# Nanobody design against a bacterial CXXX repeat peptide modification system protein

Target sequence: MKREKVGVVTKEEGEEILKLYERKLALKEILPSLNSGLLSDEQKNELYEKVLLDTGRTNSAFQLWWDKKSSKYNWKFVENGQWTIDFDTNEIFLVTN

Starting nanobody: QVQLVESGGGLVQAGGSLRLSCAVSGRTFGRLNSGWFRQAPGKEREFVATILKLYGLKLYADSVKGRFTISRDTAKNMVFLQMNSLKIEDTALYYCAVGWPYSRYLPYSEEAYEYWGQGTQVTVSS

The two are predicted to dock like this:
Amino acid sequence: MKREKVGVVTKEEGEEILKLYERKLALKEILPSLNSGLLSDEQKNELYEKVLLDTGRTNSAFQLWWDKKSSKYNWKFVENGQWTIDFDTNEIFLVTN
Amino acid sequence: QVQLVESGGGLVQAGGSLRLSCAVSGRTFGRLNSGWFRQAPGKEREFVATILKLYGLKLYADSVKGRFTISRDTAKNMVFLQMNSLKIEDTALYYCAVGWPYSRYLPYSEEAYEYWGQGTQVTVSS
């Protein structure tokens, strides 16, 4: 795995994507819990619809952030590469295999 | 660093009530899942209750549903466990724990929690 710094985003931009990232992961955590037996059928039904809608909205906002920032900053791109962010430094890295 | 300090344990008669408190240090508390686990003598530590960051969702072990209530106060960095209708089998060392919601582990498993208190003893007598 090769890792190259290709940019940096503002503190505000970094906080924006961190919030989306944490929400995205939290929504993934709740889906298995719906099958745990720890919730009533009524609780499961109510949460299922809410989680599906929220997941879709969060995933879309997460992808849109990457699309907008990559267009704004014109980070180096390679086929089969992926961009990552260091949430402590707001640095953007290109990761290749 | 995150440090947890439990309080509110003690000796209580069966049918009685206790409220456990957990003070959580640090600025990350509002981003974490919070839970209570317990360990009776000669038994493995078991899940009691958790309150998730997401939606404030509360999960309870079947053995405590309807009798125990988990809550949190994010402004004061506090987690609580209200225990009503206590039974002798509720006697245990009660641990407060917090962990990141992006864990690979289910929120009712011990592995989902990175930070633990030292525990507070609850003893229920007949």
């Amino acid at each position: 795995m090769k890792r190259e710094k290709v940019g940096v985003v503002t503190k505000e931009e970094g906080e924006e994507i961190l919030k989306l990232y944490e929400r995205k992961l939290a929504l993934k955590e709740i889906l298995p819990s719906l099958n745990s037996g720890l919730l009533s059928d009524e609780q499961k039904n109510e949460l299922y619809e809410k989680v599906l809608l929220d997941t879709g909205r969060t995933n879309s906002a997460f992808q849109l952030w990457w699309d907008k920032k990559s267009s704004k900053y014109n980070w180096k791109f390679v086929e089969n590469g992926q961009w990552t962010i260091d949430f402590d430094t707001n640095e953007i890295f290109l990761v290749t295999n | 660093q995150v440090q947890l300090v439990e309080s509110g344990g003690g000796l209580v008669q069966a049918g009685g009530s206790l409220r456990l408190s957990c003070a959580v240090s640090g600025r990350t508390f509002g981003r974490l899942n919070s839970g209570w686990f317990r360990q009776a003598p000669g038994k493995e530590r078991e899940f009691v209750a958790t309150i998730l960051k997401l939606y404030g969702l509360k999960l309870y072990a079947d053995s405590v549903k309807g009798r125990f209530t988990i809550s949190r106060d994010t402004a004061k960095n506090m987690v609580f466990l209200q225990m009503n209708s206590l039974k002798i089998e509720d006697t245990a060392l009660y641990y407060c724990a917090v962990g990141w919601p992006y864990s690979r582990y289910l929120p009712y498993s011990e592995e989902a929690y990175e930070y633990w208190g030292q525990g507070t003893q609850v003893t229920v007598s007949s």

The site was a mostly helical surface of the target, with hydrophobic L25, A26, L27, I30, P32 and L47 among charged E22, K28, E29, K50 and D54. Beside them lay S33 and a loop carrying S36, L38 and L39. The nanobody reached this surface with all three CDRs and a little framework. Residues are numbered sequentially along each chain, not by an antibody scheme, and swaps always refer to the binder. All structures and binding effects here were computed, not measured in a laboratory.

## CDR2 and CDR3 on the target helices

Y55E + Y102W reduced predicted binding, and the complex could no longer be placed with confidence. In CDR2, Y55 had rested against target L27, L47, K50 and D54, hydrogen bonding to D54, while Y102 in CDR3 had met target L25. Glutamate near D54 could be repelled, but neither swap was isolated.

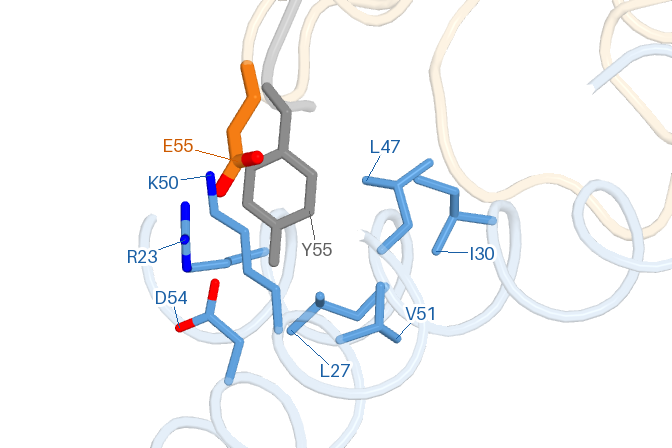
Y55E laid onto the earlier pose near target L27, L47, K50 and D54, with the old side chain gray, the new one orange and target residues blue. These views use one predicted model apiece and draw its polar contacts as dashes; the description keeps to bonds found in a majority of the models.

Y105G + P107G improved predicted binding and became the working design. In CDR3, Y105 had held no stable contact and P107 had only grazed target S33; afterwards G105 grazed target E29 and G107 had no lasting partner. Such faint contacts do not explain the gain, although two glycines may have let the loop settle more easily.

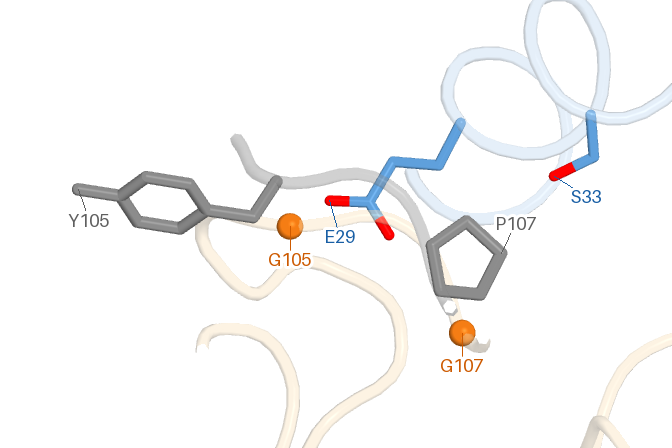
Y105G + P107G with target E29 and S33.

## CDR1 and the neighbouring loops

R31W + L106Y was expected to reduce affinity sharply, and left the binding mode uncertain. R31 in CDR1 had formed a salt bridge with target E22, and L106 in CDR3 had lain against target P32. Tryptophan cannot pair charges and tyrosine needs more room than leucine, so either could have contributed.

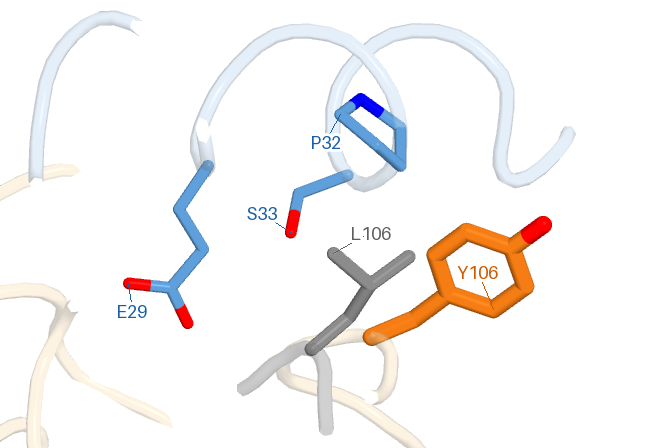
L106Y with target E29, P32 and S33.

With R31L alone, the modelled interface deteriorated greatly and no reliable placement emerged. Leucine is shorter than arginine and uncharged, suggesting that the salt bridge to target E22 helped hold the nanobody in position.

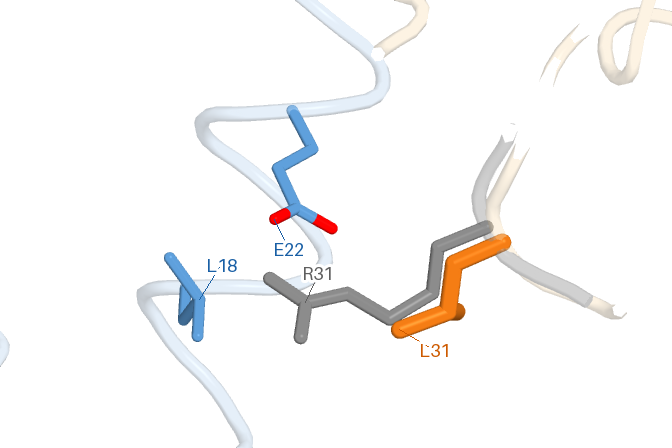
R31L with target L18 and E22.

G105F reduced predicted binding. The glycine's light touch on target E29 disappeared and the phenylalanine found no steady partner, although binder L106 gained target S33. Like the original tyrosine, the ring appeared to add bulk without engaging the target.

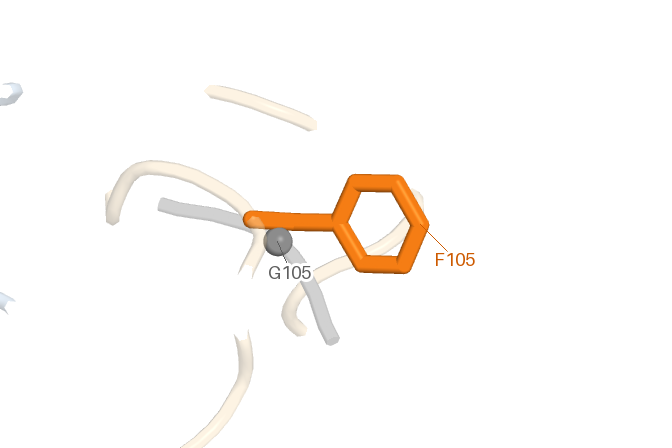
G105F, with no target residue close enough to be drawn.

## The surface around target I30 and L47

The modelled interface deteriorated with L57W + L106A. L57 in CDR2 had spanned target I30 and L47, whereas tryptophan kept only L47. Alanine at 106 gave up target P32 for glancing contacts with E29, I30 and S33. Binder Y108 gained target S33, but binder L59 lost target L38. Thinner hydrophobic packing was a plausible cause, though it could not be assigned to either swap.

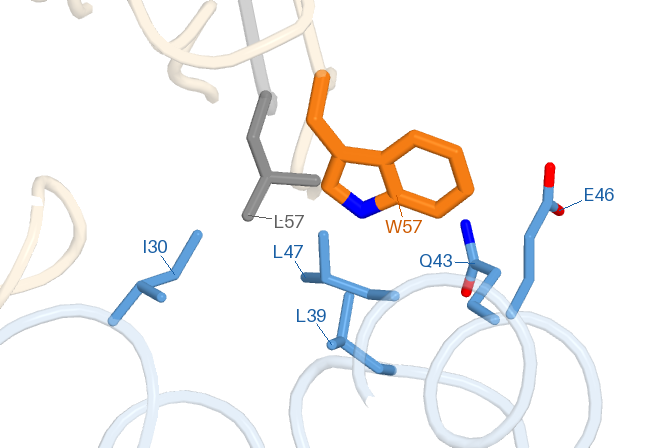
L57W with target I30, L39, Q43 and L47.

L52G + Y102T greatly reduced predicted binding, leaving no dependable model of the complex. L52 in CDR2 had covered target I30, and Y102 in the working design had leaned on target E22 and L25. Both swaps removed nonpolar surface, and their effects were not separable.

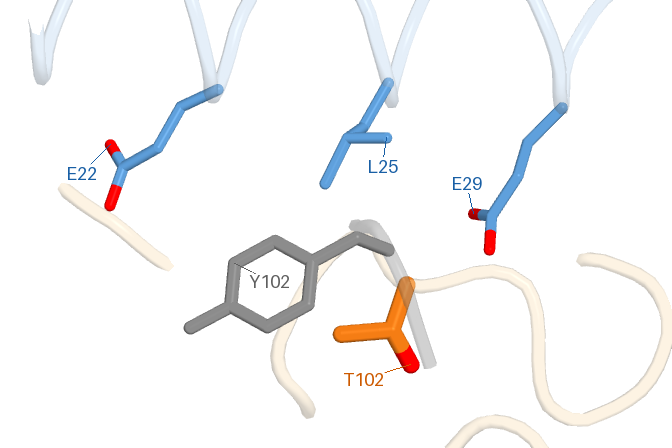
Y102T laid onto the earlier pose, with target E22, L25 and E29.

L52T left predicted binding essentially unchanged. The smaller threonine lost target I30, as did binder L57, and framework K65 lost its hydrogen bond to the backbone of target L38. Binder L106 shifted from target P32 to I30 and S33, which may have compensated.

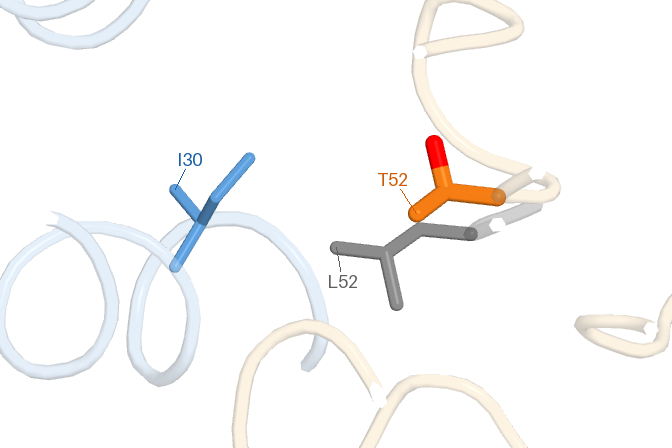
L52T with target I30.

Y55G + L106M was expected to weaken affinity severely, and the nanobody's position became uncertain. Glycine removed the side chain that had met target L47 and K50 and hydrogen bonded to D54. Methionine was the milder chemical change, replacing the leucine against target P32, but its share was unknown.

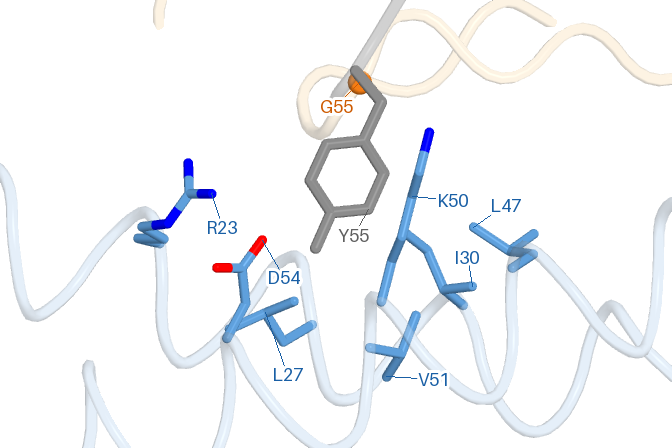
Y55G with target L27, L47, K50 and D54.

Predicted binding stayed about the same with L52R. Arginine traded leucine's contact with target I30 for a marginal one with E29, forming no salt bridge. As with threonine, the I30 contact from this position seemed dispensable.

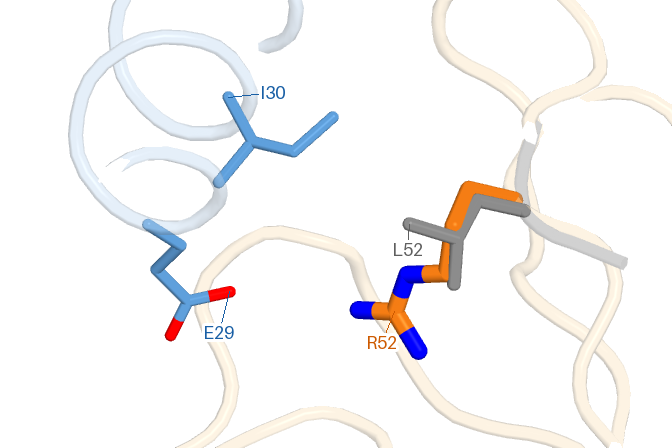
L52R with target E29 and I30.

With L54F + Y108Q, the modelled interface deteriorated markedly and no convincing arrangement was found. Binder L54 in CDR2 had nestled among target A26, L27 and I30, while Y108 in CDR3 had covered target S36 and L38. Phenylalanine may have crowded the first spot, or glutamine may have covered the second poorly.

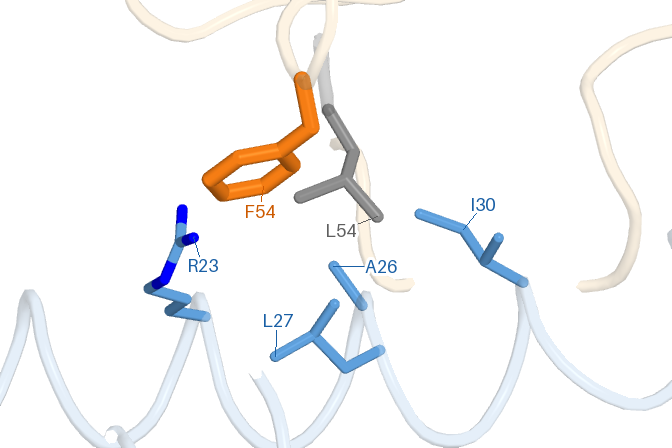
L54F with target R23, A26, L27 and I30.

L57Y had no clear effect on expected affinity. Tyrosine kept target L47 and exchanged I30 for Q43. Binder L52 also lost I30, and binder L59 and K65 both lost target L38. Meanwhile the G105 backbone hydrogen bonded to target E29, and binder L106 gained target I30 and S33, so CDR3 appeared to make up what was lost elsewhere.

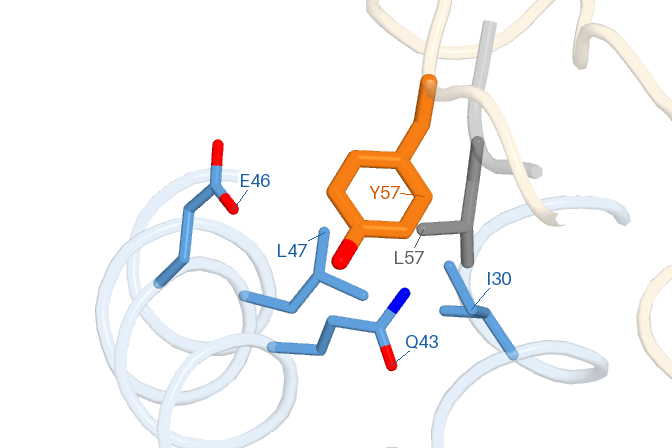
L57Y with target I30, Q43 and L47.

## The acidic residues E22 and D54 of the target

R31H reduced predicted binding, though less than leucine had, and the complex was again poorly defined. Histidine is polar but shorter than arginine and mostly neutral at physiological pH, probably making it a poor partner for target E22.

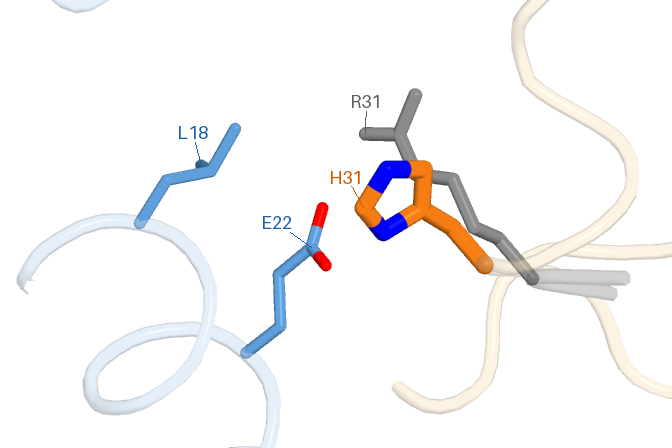
R31H with target L18 and E22.

Y55L caused a large drop in predicted binding, with no trustworthy placement. Leucine stayed hydrophobic but lacked the ring that had lain against target L47 and K50 and the hydroxyl that could hydrogen bond to D54. This single swap indicated that tyrosine mattered, without separating ring from hydroxyl.

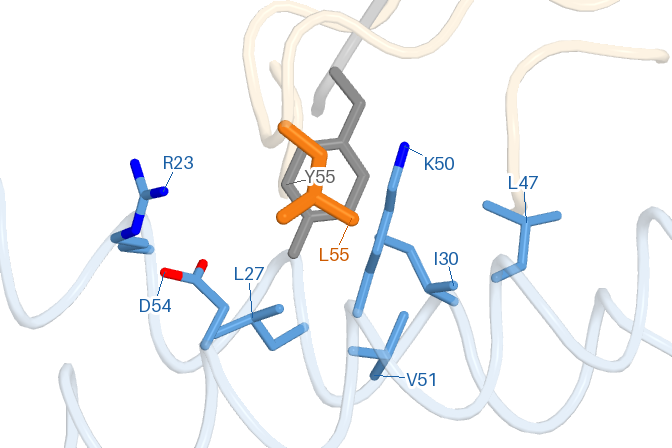
Y55L with target L47, K50, V51 and D54.

## Target I30, S33 and the adjoining loop

The modelled interface deteriorated with L52P. Proline lost target I30, binder L57 did too, and binder L59 and K65 let go of target L38. Binder L54 gained target R23, while L106 gained target I30 and a backbone hydrogen bond to S33. Since threonine and arginine had given up I30 harmlessly, proline's constraint on the CDR2 backbone was a likelier cause.

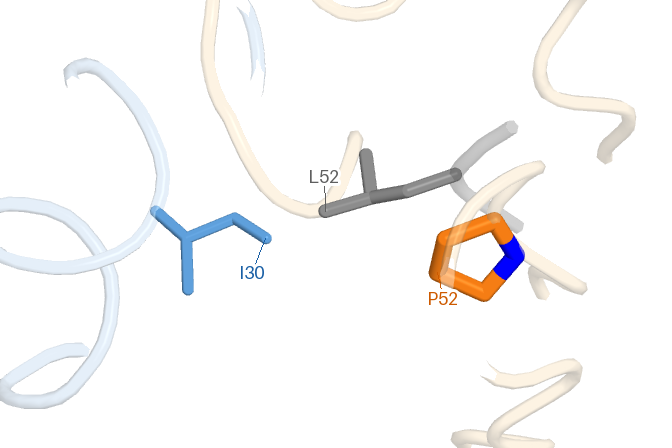
L52P with target I30.

G107V was expected to enhance affinity substantially and became the working design, retaining G105. Where glycine had made no lasting contact, valine sat against target S33 and hydrogen bonded to it through the backbone. Binder Y108 also reached S33, although binder L57 lost target I30 and L59 lost target L38. Valine probably supplied compact packing while keeping the backbone NH that the original proline lacked.

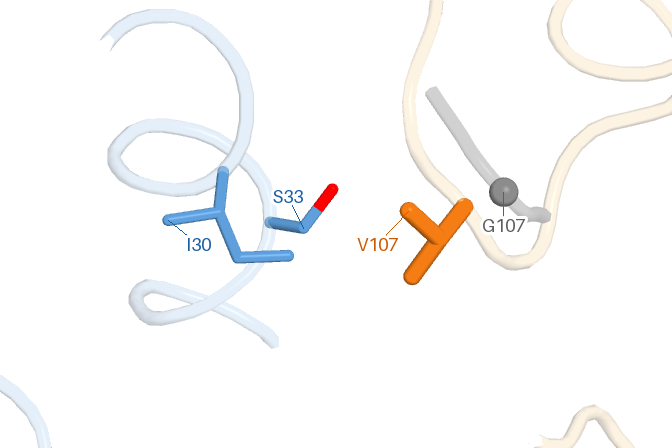
G107V with target I30 and S33.

L59T + W100H reduced predicted binding greatly. In CDR2, threonine met target L38 where leucine had met L39; in CDR3, histidine lost tryptophan's faint contact with target E22. Binder Y55 picked up target L47, and Y108 lost target S33. These modest shifts did not explain so large a drop, and neither swap was tested alone.

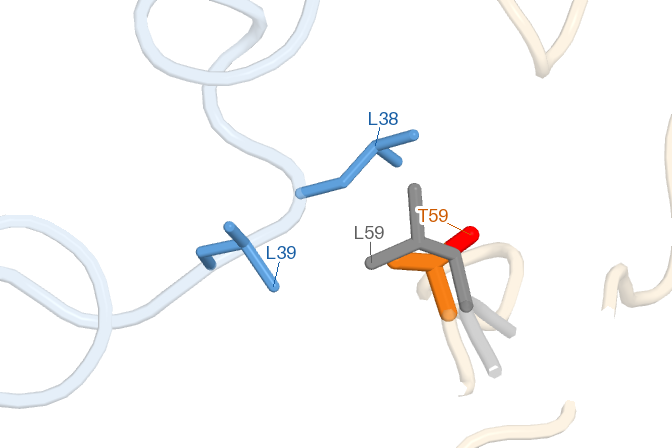
L59T with target L38 and L39.

## The helix from target L25 to I30

Predicted binding improved with S103P, which joined G105 and V107 in the working design. Serine had made no steady contact, whereas the proline ring lay against target L25 and K28. Binder N33 gained a hydrogen bond to target E29, L54 gained target A26 and Y55 gained target L47, while Y102 lost target E22. Proline plausibly added nonpolar contact and stiffened CDR3 in a suitable shape.

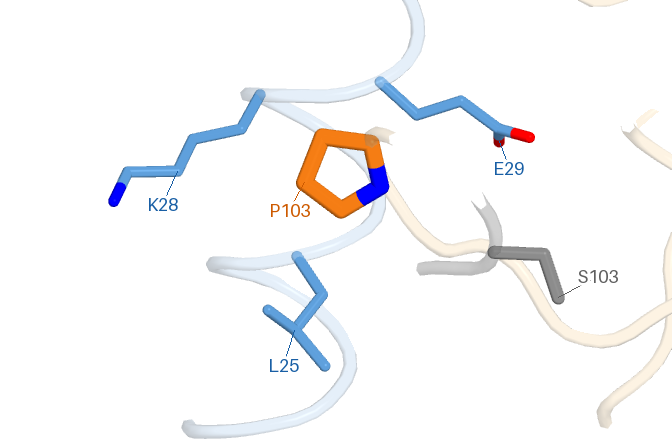
S103P, with the old binder laid onto the new pose, beside target L25, K28 and E29.

L52F was expected to reduce affinity steeply. Phenylalanine kept leucine's contact with target I30, but binder V107 lost its packing against both I30 and S33. The rigid ring may have displaced CDR3, a problem that smaller threonine or flexible arginine could avoid, although those were tested before V107 was present.

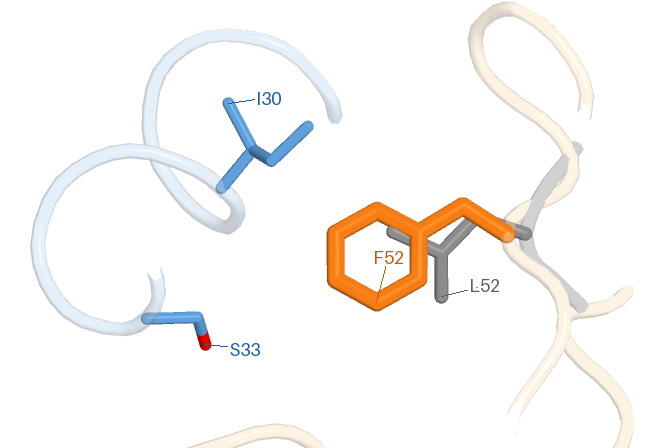
L52F with target I30 and S33.

## The complete interface

The best design carried S103P + Y105G + P107V relative to the start, all in CDR3. Its predicted binding was far better than the starting nanobody's, and its interface was modelled with confidence.

Final sequence: QVQLVESGGGLVQAGGSLRLSCAVSGRTFGRLNSGWFRQAPGKEREFVATILKLYGLKLYADSVKGRFTISRDTAKNMVFLQMNSLKIEDTALYYCAVGWPYPRGLVYSEEAYEYWGQGTQVTVSS

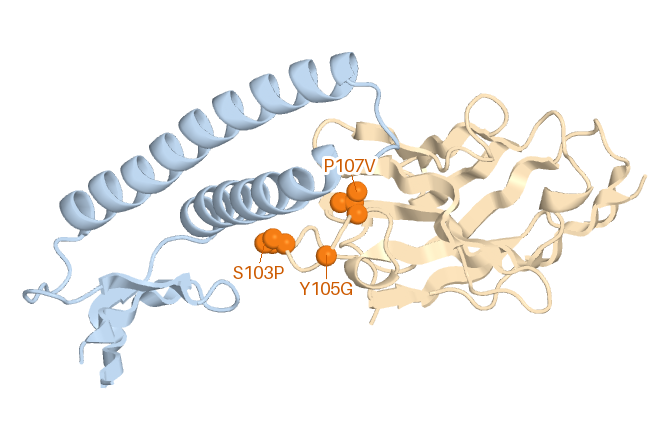
The whole final complex, with the target pale blue, the binder pale orange and side chains that differ from the start as orange spheres.

The predictions favored arginine at binder position 31 to pair with target E22, and tyrosine at 55 to pack against target L47 and K50 and hydrogen bond to D54. In CDR3 they favored proline at 103 against target L25 and K28, glycine over an aromatic ring at 105, and valine at 107 against target E29, I30 and S33, with a backbone hydrogen bond to S33.

Around these, binder leucines 52, 54 and 57 shared target I30, with threonine or arginine tolerated at 52 and tyrosine at 57 in an earlier working design. Binder Y102 covered target L25, L106 covered P32, and L59 and Y108 met the loop carrying L38 and L39. Binder L54, L59, Y102, L106 and Y108 were changed only in pairs, so keeping them was the cautious choice rather than a demonstrated need. The predictions argued against losing the charge at 31, replacing the tyrosine at 55, or placing proline or phenylalanine at 52.